# Designing an antibody against a bacterial GIY-YIG domain

The surface this binder covers runs along a β-strand of the target, a bacterial GIY-YIG domain-containing protein, and across neighbouring helices to its C-terminal tail. The binder is an antibody Fv, numbered sequentially along each chain.

Target: MDKHYVYIVKCKDDSLYTGYAKNVEQRVAKHNKGLGAKYTKVRRPVVLVYQEVYETKSEALKREYQIKQYSRNKKLALIKEG

Starting design: VH: QVQLQQPGTDLVKPGASVKLSCKASGYTSENVWMHWVKQRPGQGLEWIGNINLNTGGTNQNEKFKNKATLTVDKSSSTAYMHLSSLTSEDSAVYYCAIRLNDNIYWGQGTTLTVSS VL: DIVMTQSQKFMSTSVGDRVSVTCKASQNVLDEVAWYQQKPGQSPKALIYSATNRISGVPDRFTGSGSGTDFTLTISDVQSEDLTEYFCEQRFSPFSTFGGGTKLEIK

All structures and effects come from comparing computer predictions, not from measurement. Each mutant is built from, and judged against, the best design so far, called the incumbent.

## Around the CDR loops

Which word fits the predicted binding of heavy-chain N31P: stronger or weaker?

Result: Much weaker. In CDR-H1, N31 hydrogen-bonds to target R63, whereas the mutant finds no reliable binding pose. Proline cannot make that bond and may also distort the loop.

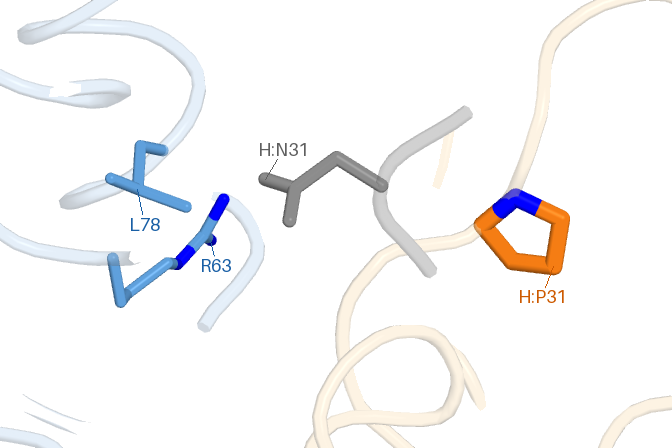
Heavy-chain N31P overlaid on the incumbent's pose near target R63 and L78, with the old side chain gray, the new one orange and target residues blue. In every panel, a dashed line is a polar contact in that particular model; the text goes by what most predictions agree on, which may be fewer bonds.

What would you expect heavy-chain L100R to do to binding, if anything?

Result: Probably weaken it. Either side chain only grazes target E81 from CDR-H3. Elsewhere, heavy-chain H35 and N59 lose hydrogen bonds to target G82 and Q51, and heavy-chain D102 loses its salt bridge to target K80, suggesting indirect disruption.

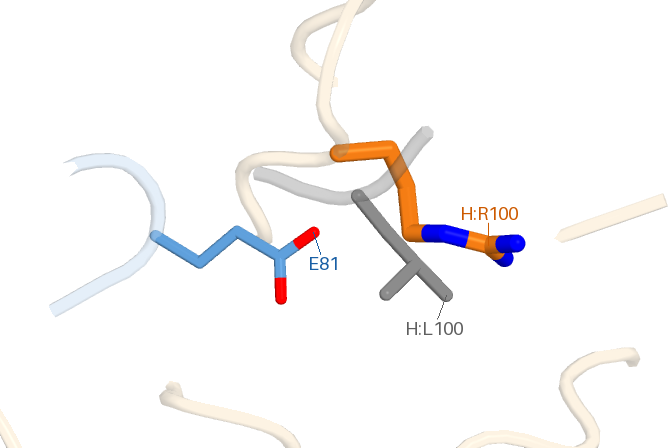
Heavy-chain L100R beside target E81.

Could heavy-chain G57N weaken the interaction?

Result: Yes, it likely weakens it greatly. G57 in CDR-H2 lightly brushes target V53 and Y54, and asparagine leaves the pose uncertain. The loop may need glycine's small size or backbone freedom.

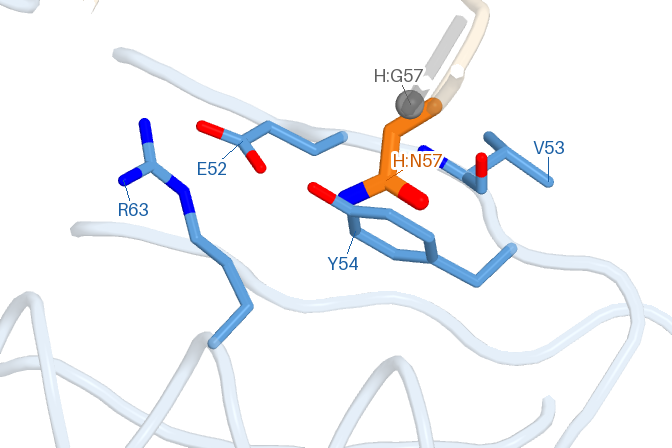
Heavy-chain G57N overlaid on the incumbent's pose near target E52, V53, Y54 and R63.

Is light-chain F95R a stronger binder than the incumbent?

Result: No, it is predicted to be far weaker, with no dependable pose. F95 in CDR-L3 hardly meets target Q51, so direct contacts explain little.

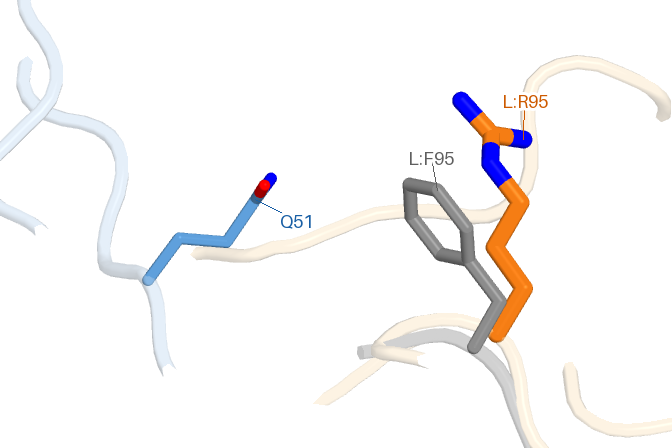
Light-chain F95R overlaid on the incumbent's pose near target Q51.

Would you expect heavy-chain N59W to loosen the binder's hold?

Result: Yes, the modelled hold loosens sharply. N59 in CDR-H2 rests against target Q51, hydrogen-bonding to its backbone and side chain. Tryptophan yields no convincing pose, plausibly because its bulky ring cannot reproduce that polar fit.

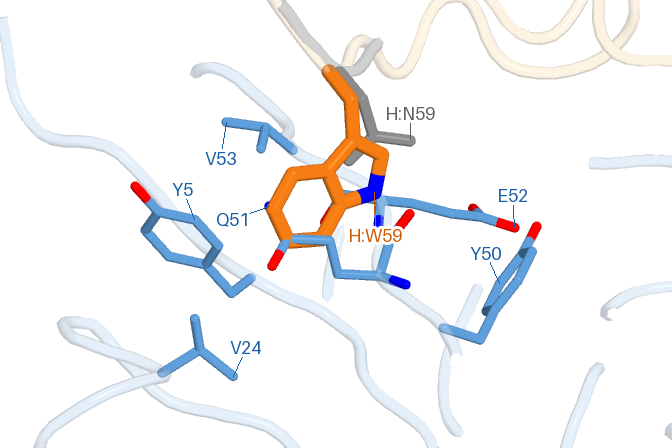
Heavy-chain N59W overlaid on the incumbent's pose near target Y50, Q51, E52 and V53.

## The target's basic side chains

Is predicted binding stronger or weaker with heavy-chain D102Y?

Result: Stronger, and this mutant becomes the incumbent. The CDR-H3 aspartate's salt bridge to target K80 disappears, and tyrosine makes no lasting contact. Instead, K80 gains a salt bridge to light-chain E32 and a hydrogen bond to light-chain S50. These may outweigh the losses, which include heavy-chain H35's bond to target G82 and light-chain F92's packing against target V47.

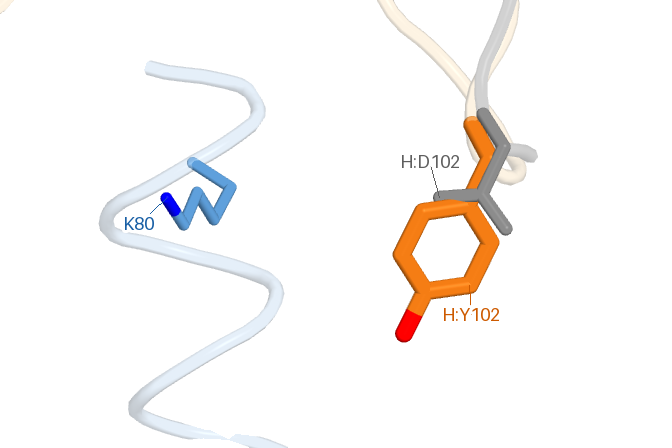
Heavy-chain D102Y beside target K80.

What effect on binding would you expect from heavy-chain N31M?

Result: Probably a severe weakening. N31 now hydrogen-bonds to target R63 and Y70 and leans on L78. Methionine gives no trustworthy pose, suggesting that hydrophobic bulk cannot replace those bonds.

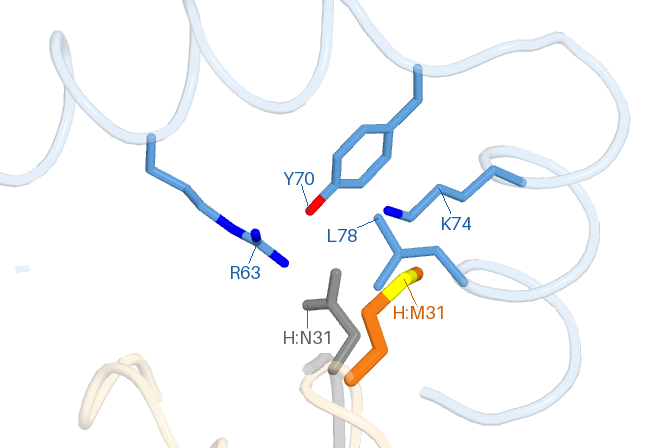
Heavy-chain N31M near target R63, Y70, K74 and L78.

Could heavy-chain N31D weaken the interaction?

Result: Unlikely; it should strengthen it, and D31 is carried forward. Aspartate keeps the hydrogen bond to target Y70 and turns the R63 contact into a salt bridge, though packing against L78 drops away. Adding charge at nearly the same size probably explains the gain.

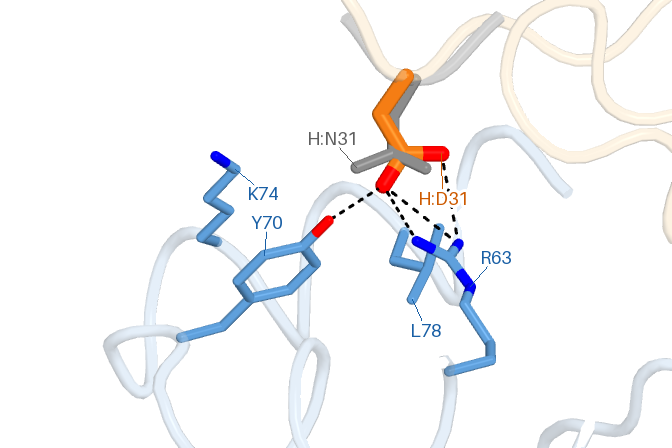
Heavy-chain N31D near target R63, Y70, K74 and L78.

## The strand and its neighbours

Does heavy-chain G57F + light-chain F95I bind more strongly than the incumbent?

Result: No, far more weakly in the prediction. The original residues only skim target V53, Y54 and Q51, yet the mutant has no settled pose. The blame cannot be assigned to either substitution alone.

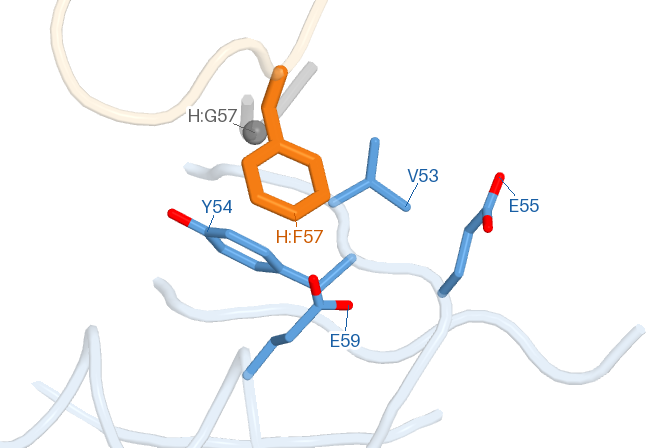
Heavy-chain G57F near target V53, Y54, E55 and E59.

Would you expect heavy-chain W33H to loosen the hold?

Result: No, the predicted hold tightens, making this the incumbent. In CDR-H1, histidine keeps tryptophan's hydrogen bond to target Y50 and its packing against Y50 and G82, but leaves E52 and E81. Heavy-chain D31 now nestles against target Y70 and L78, although it also nears the like-charged E52. Heavy-chain N59 loses its bond to the target's Q51 backbone, and light-chain P94 leaves Q51. The contacts are mixed, but the smaller ring may let the loop settle better.

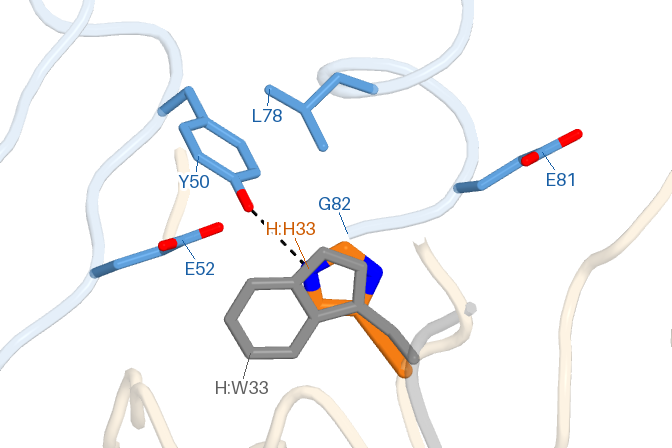
Heavy-chain W33H near target Y50, E52, L78, E81 and G82.

Pick the word for heavy-chain D31Q's predicted binding: stronger or weaker?

Result: Weaker, by a wide margin. Glutamine still bonds to target Y70 and touches L78, and it avoids the repulsion from E52, but the R63 salt bridge is gone. Together, the mutants here suggest that a short polar side chain suits R63, ideally an acidic one.

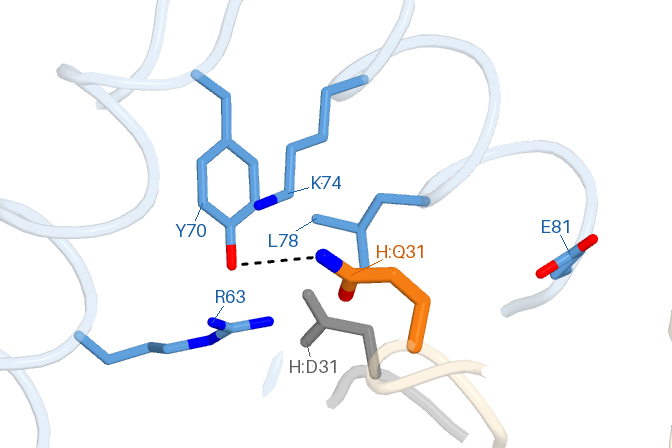
Heavy-chain D31Q near target R63, Y70, K74, L78 and E81.

What would you expect heavy-chain N50D to do?

Result: Probably weaken binding drastically. N50 in CDR-H2 hydrogen-bonds to the backbone of target G82, while aspartate leaves the pose unresolved. It lacks the amide's hydrogen-bond donor and may be repelled by the target's acidic end.

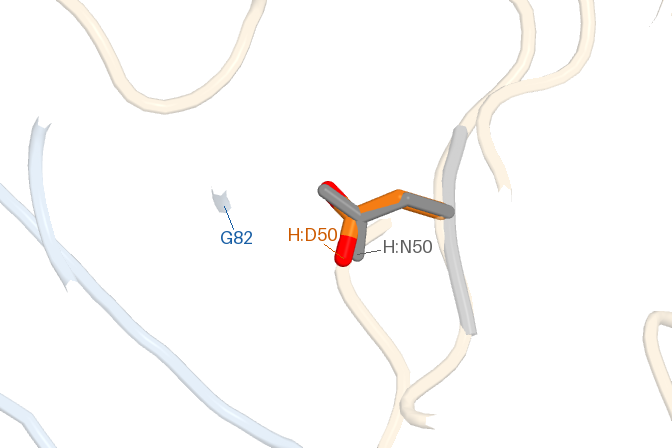
Heavy-chain N50D overlaid on the incumbent's pose near target G82.

Could heavy-chain N52D weaken the interaction?

Result: Yes, a large loss is predicted, with no credible pose. N52 in CDR-H2 makes only glancing contact with target E52 and R63. Repulsion from E52 may outweigh any attraction to R63.

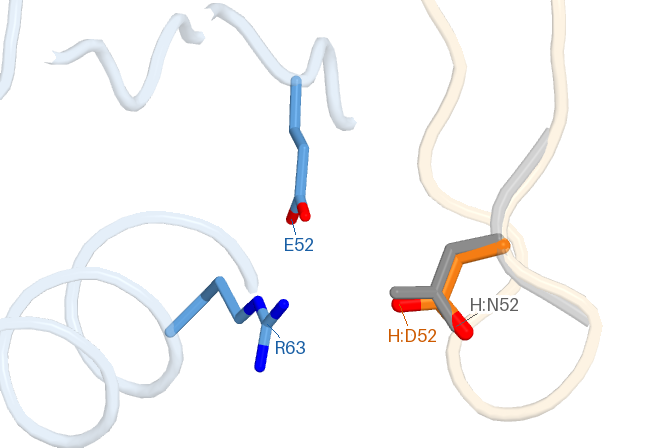
Heavy-chain N52D overlaid on the incumbent's pose near target E52 and R63.

## The C-terminal tail

Is light-chain R91Y a stronger binder than the incumbent?

Result: No, it is computed to be much weaker. Both side chains just brush target K80 from CDR-L3. K80 gains a salt bridge to light-chain D31 and packs against light-chain E32, but heavy-chain H35 loses its bond to the target's E81 backbone and its contact with G82. A positive charge here may help seat the tail.

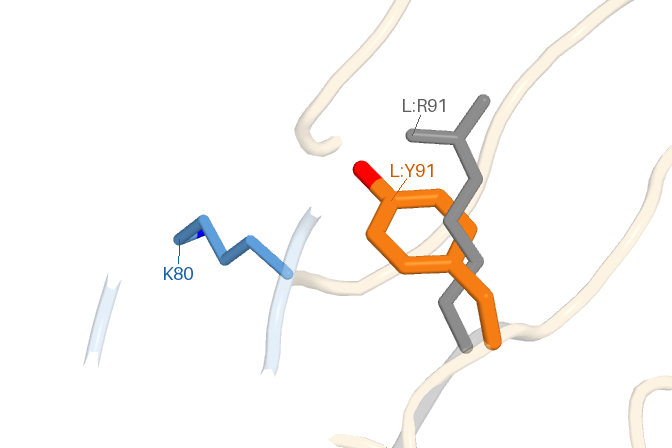
Light-chain R91Y beside target K80.

Would you expect heavy-chain H33P to loosen the hold?

Result: Yes, the modelled hold loosens greatly. H33 bonds to target Y50 and lies against Y50 and G82, whereas proline gives no secure pose. An aromatic ring that can hydrogen-bond, as both tryptophan and histidine offer, seems important.

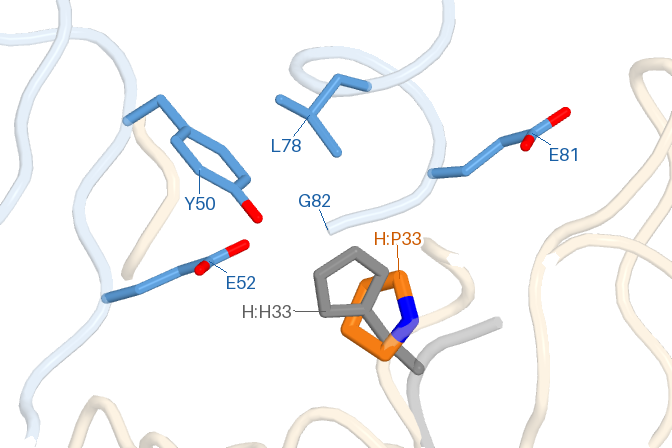
Heavy-chain H33P overlaid on the incumbent's pose near target Y50, E52, L78, E81 and G82.

Is predicted binding stronger or weaker with heavy-chain R99K + light-chain R91K?

Result: Stronger, and both substitutions are kept. K99 in CDR-H3 packs against target E81, as arginine does. Light-chain K91 replaces a faint touch on target K80 with hydrogen bonds to the backbone of I79 and G82. Lysine's compact charged tip may fit the tail better, but neither substitution is tested alone.

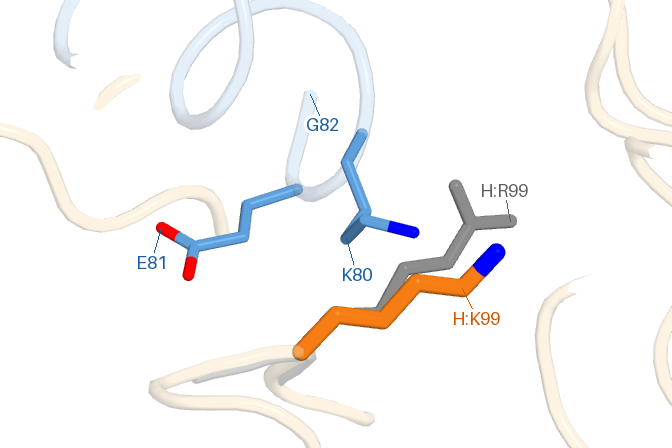
Heavy-chain R99K near target K80, E81 and G82.

## What this target wants

The best design overall carries heavy-chain N31D + W33H + R99K + D102Y and light-chain R91K. Its modelled interface is confident, and its predicted binding is far stronger than the starting design's.

Final design: VH: QVQLQQPGTDLVKPGASVKLSCKASGYTSEDVHMHWVKQRPGQGLEWIGNINLNTGGTNQNEKFKNKATLTVDKSSSTAYMHLSSLTSEDSAVYYCAIKLNYNIYWGQGTTLTVSS VL: DIVMTQSQKFMSTSVGDRVSVTCKASQNVLDEVAWYQQKPGQSPKALIYSATNRISGVPDRFTGSGSGTDFTLTISDVQSEDLTEYFCEQKFSPFSTFGGGTKLEIK

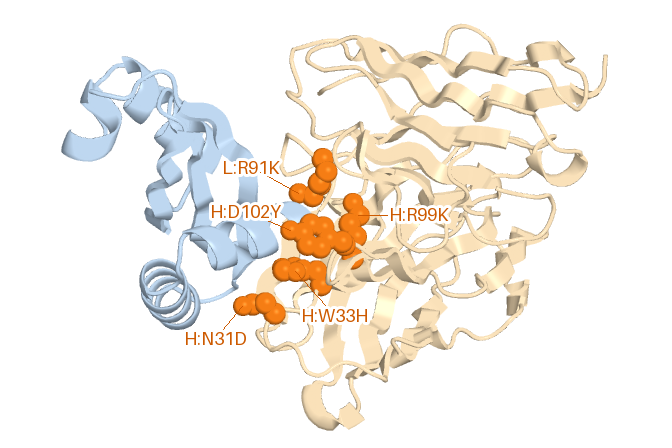
The final complex, with the target pale blue, the binder pale orange and side chains that differ from the start as orange spheres.

At the target's R63 and Y70, the predictions favor a short acid, heavy-chain D31. Against its Y50, they favor a small hydrogen-bonding ring, heavy-chain H33. Along the strand, heavy-chain T55, T58 and N59 bond to target Y54, V53 and Q51, while light-chain F92, P94 and F95 supply hydrophobic packing.

At the tail, the predictions favor hydrogen-bond donors for the target's backbone: heavy-chain H35 and N50 and light-chain K91. Heavy-chain K99 and N101 meet target E81, while heavy-chain Y102 ends up against target K80, which also bonds to light-chain S50.

On the heavy chain, the predictions argue against proline at 31 or 33, long neutral side chains at 31, aspartate at 50 or 52, replacing G57, tryptophan at 59 and arginine at 100. On the light chain, they argue against tyrosine at 91 and arginine at 95.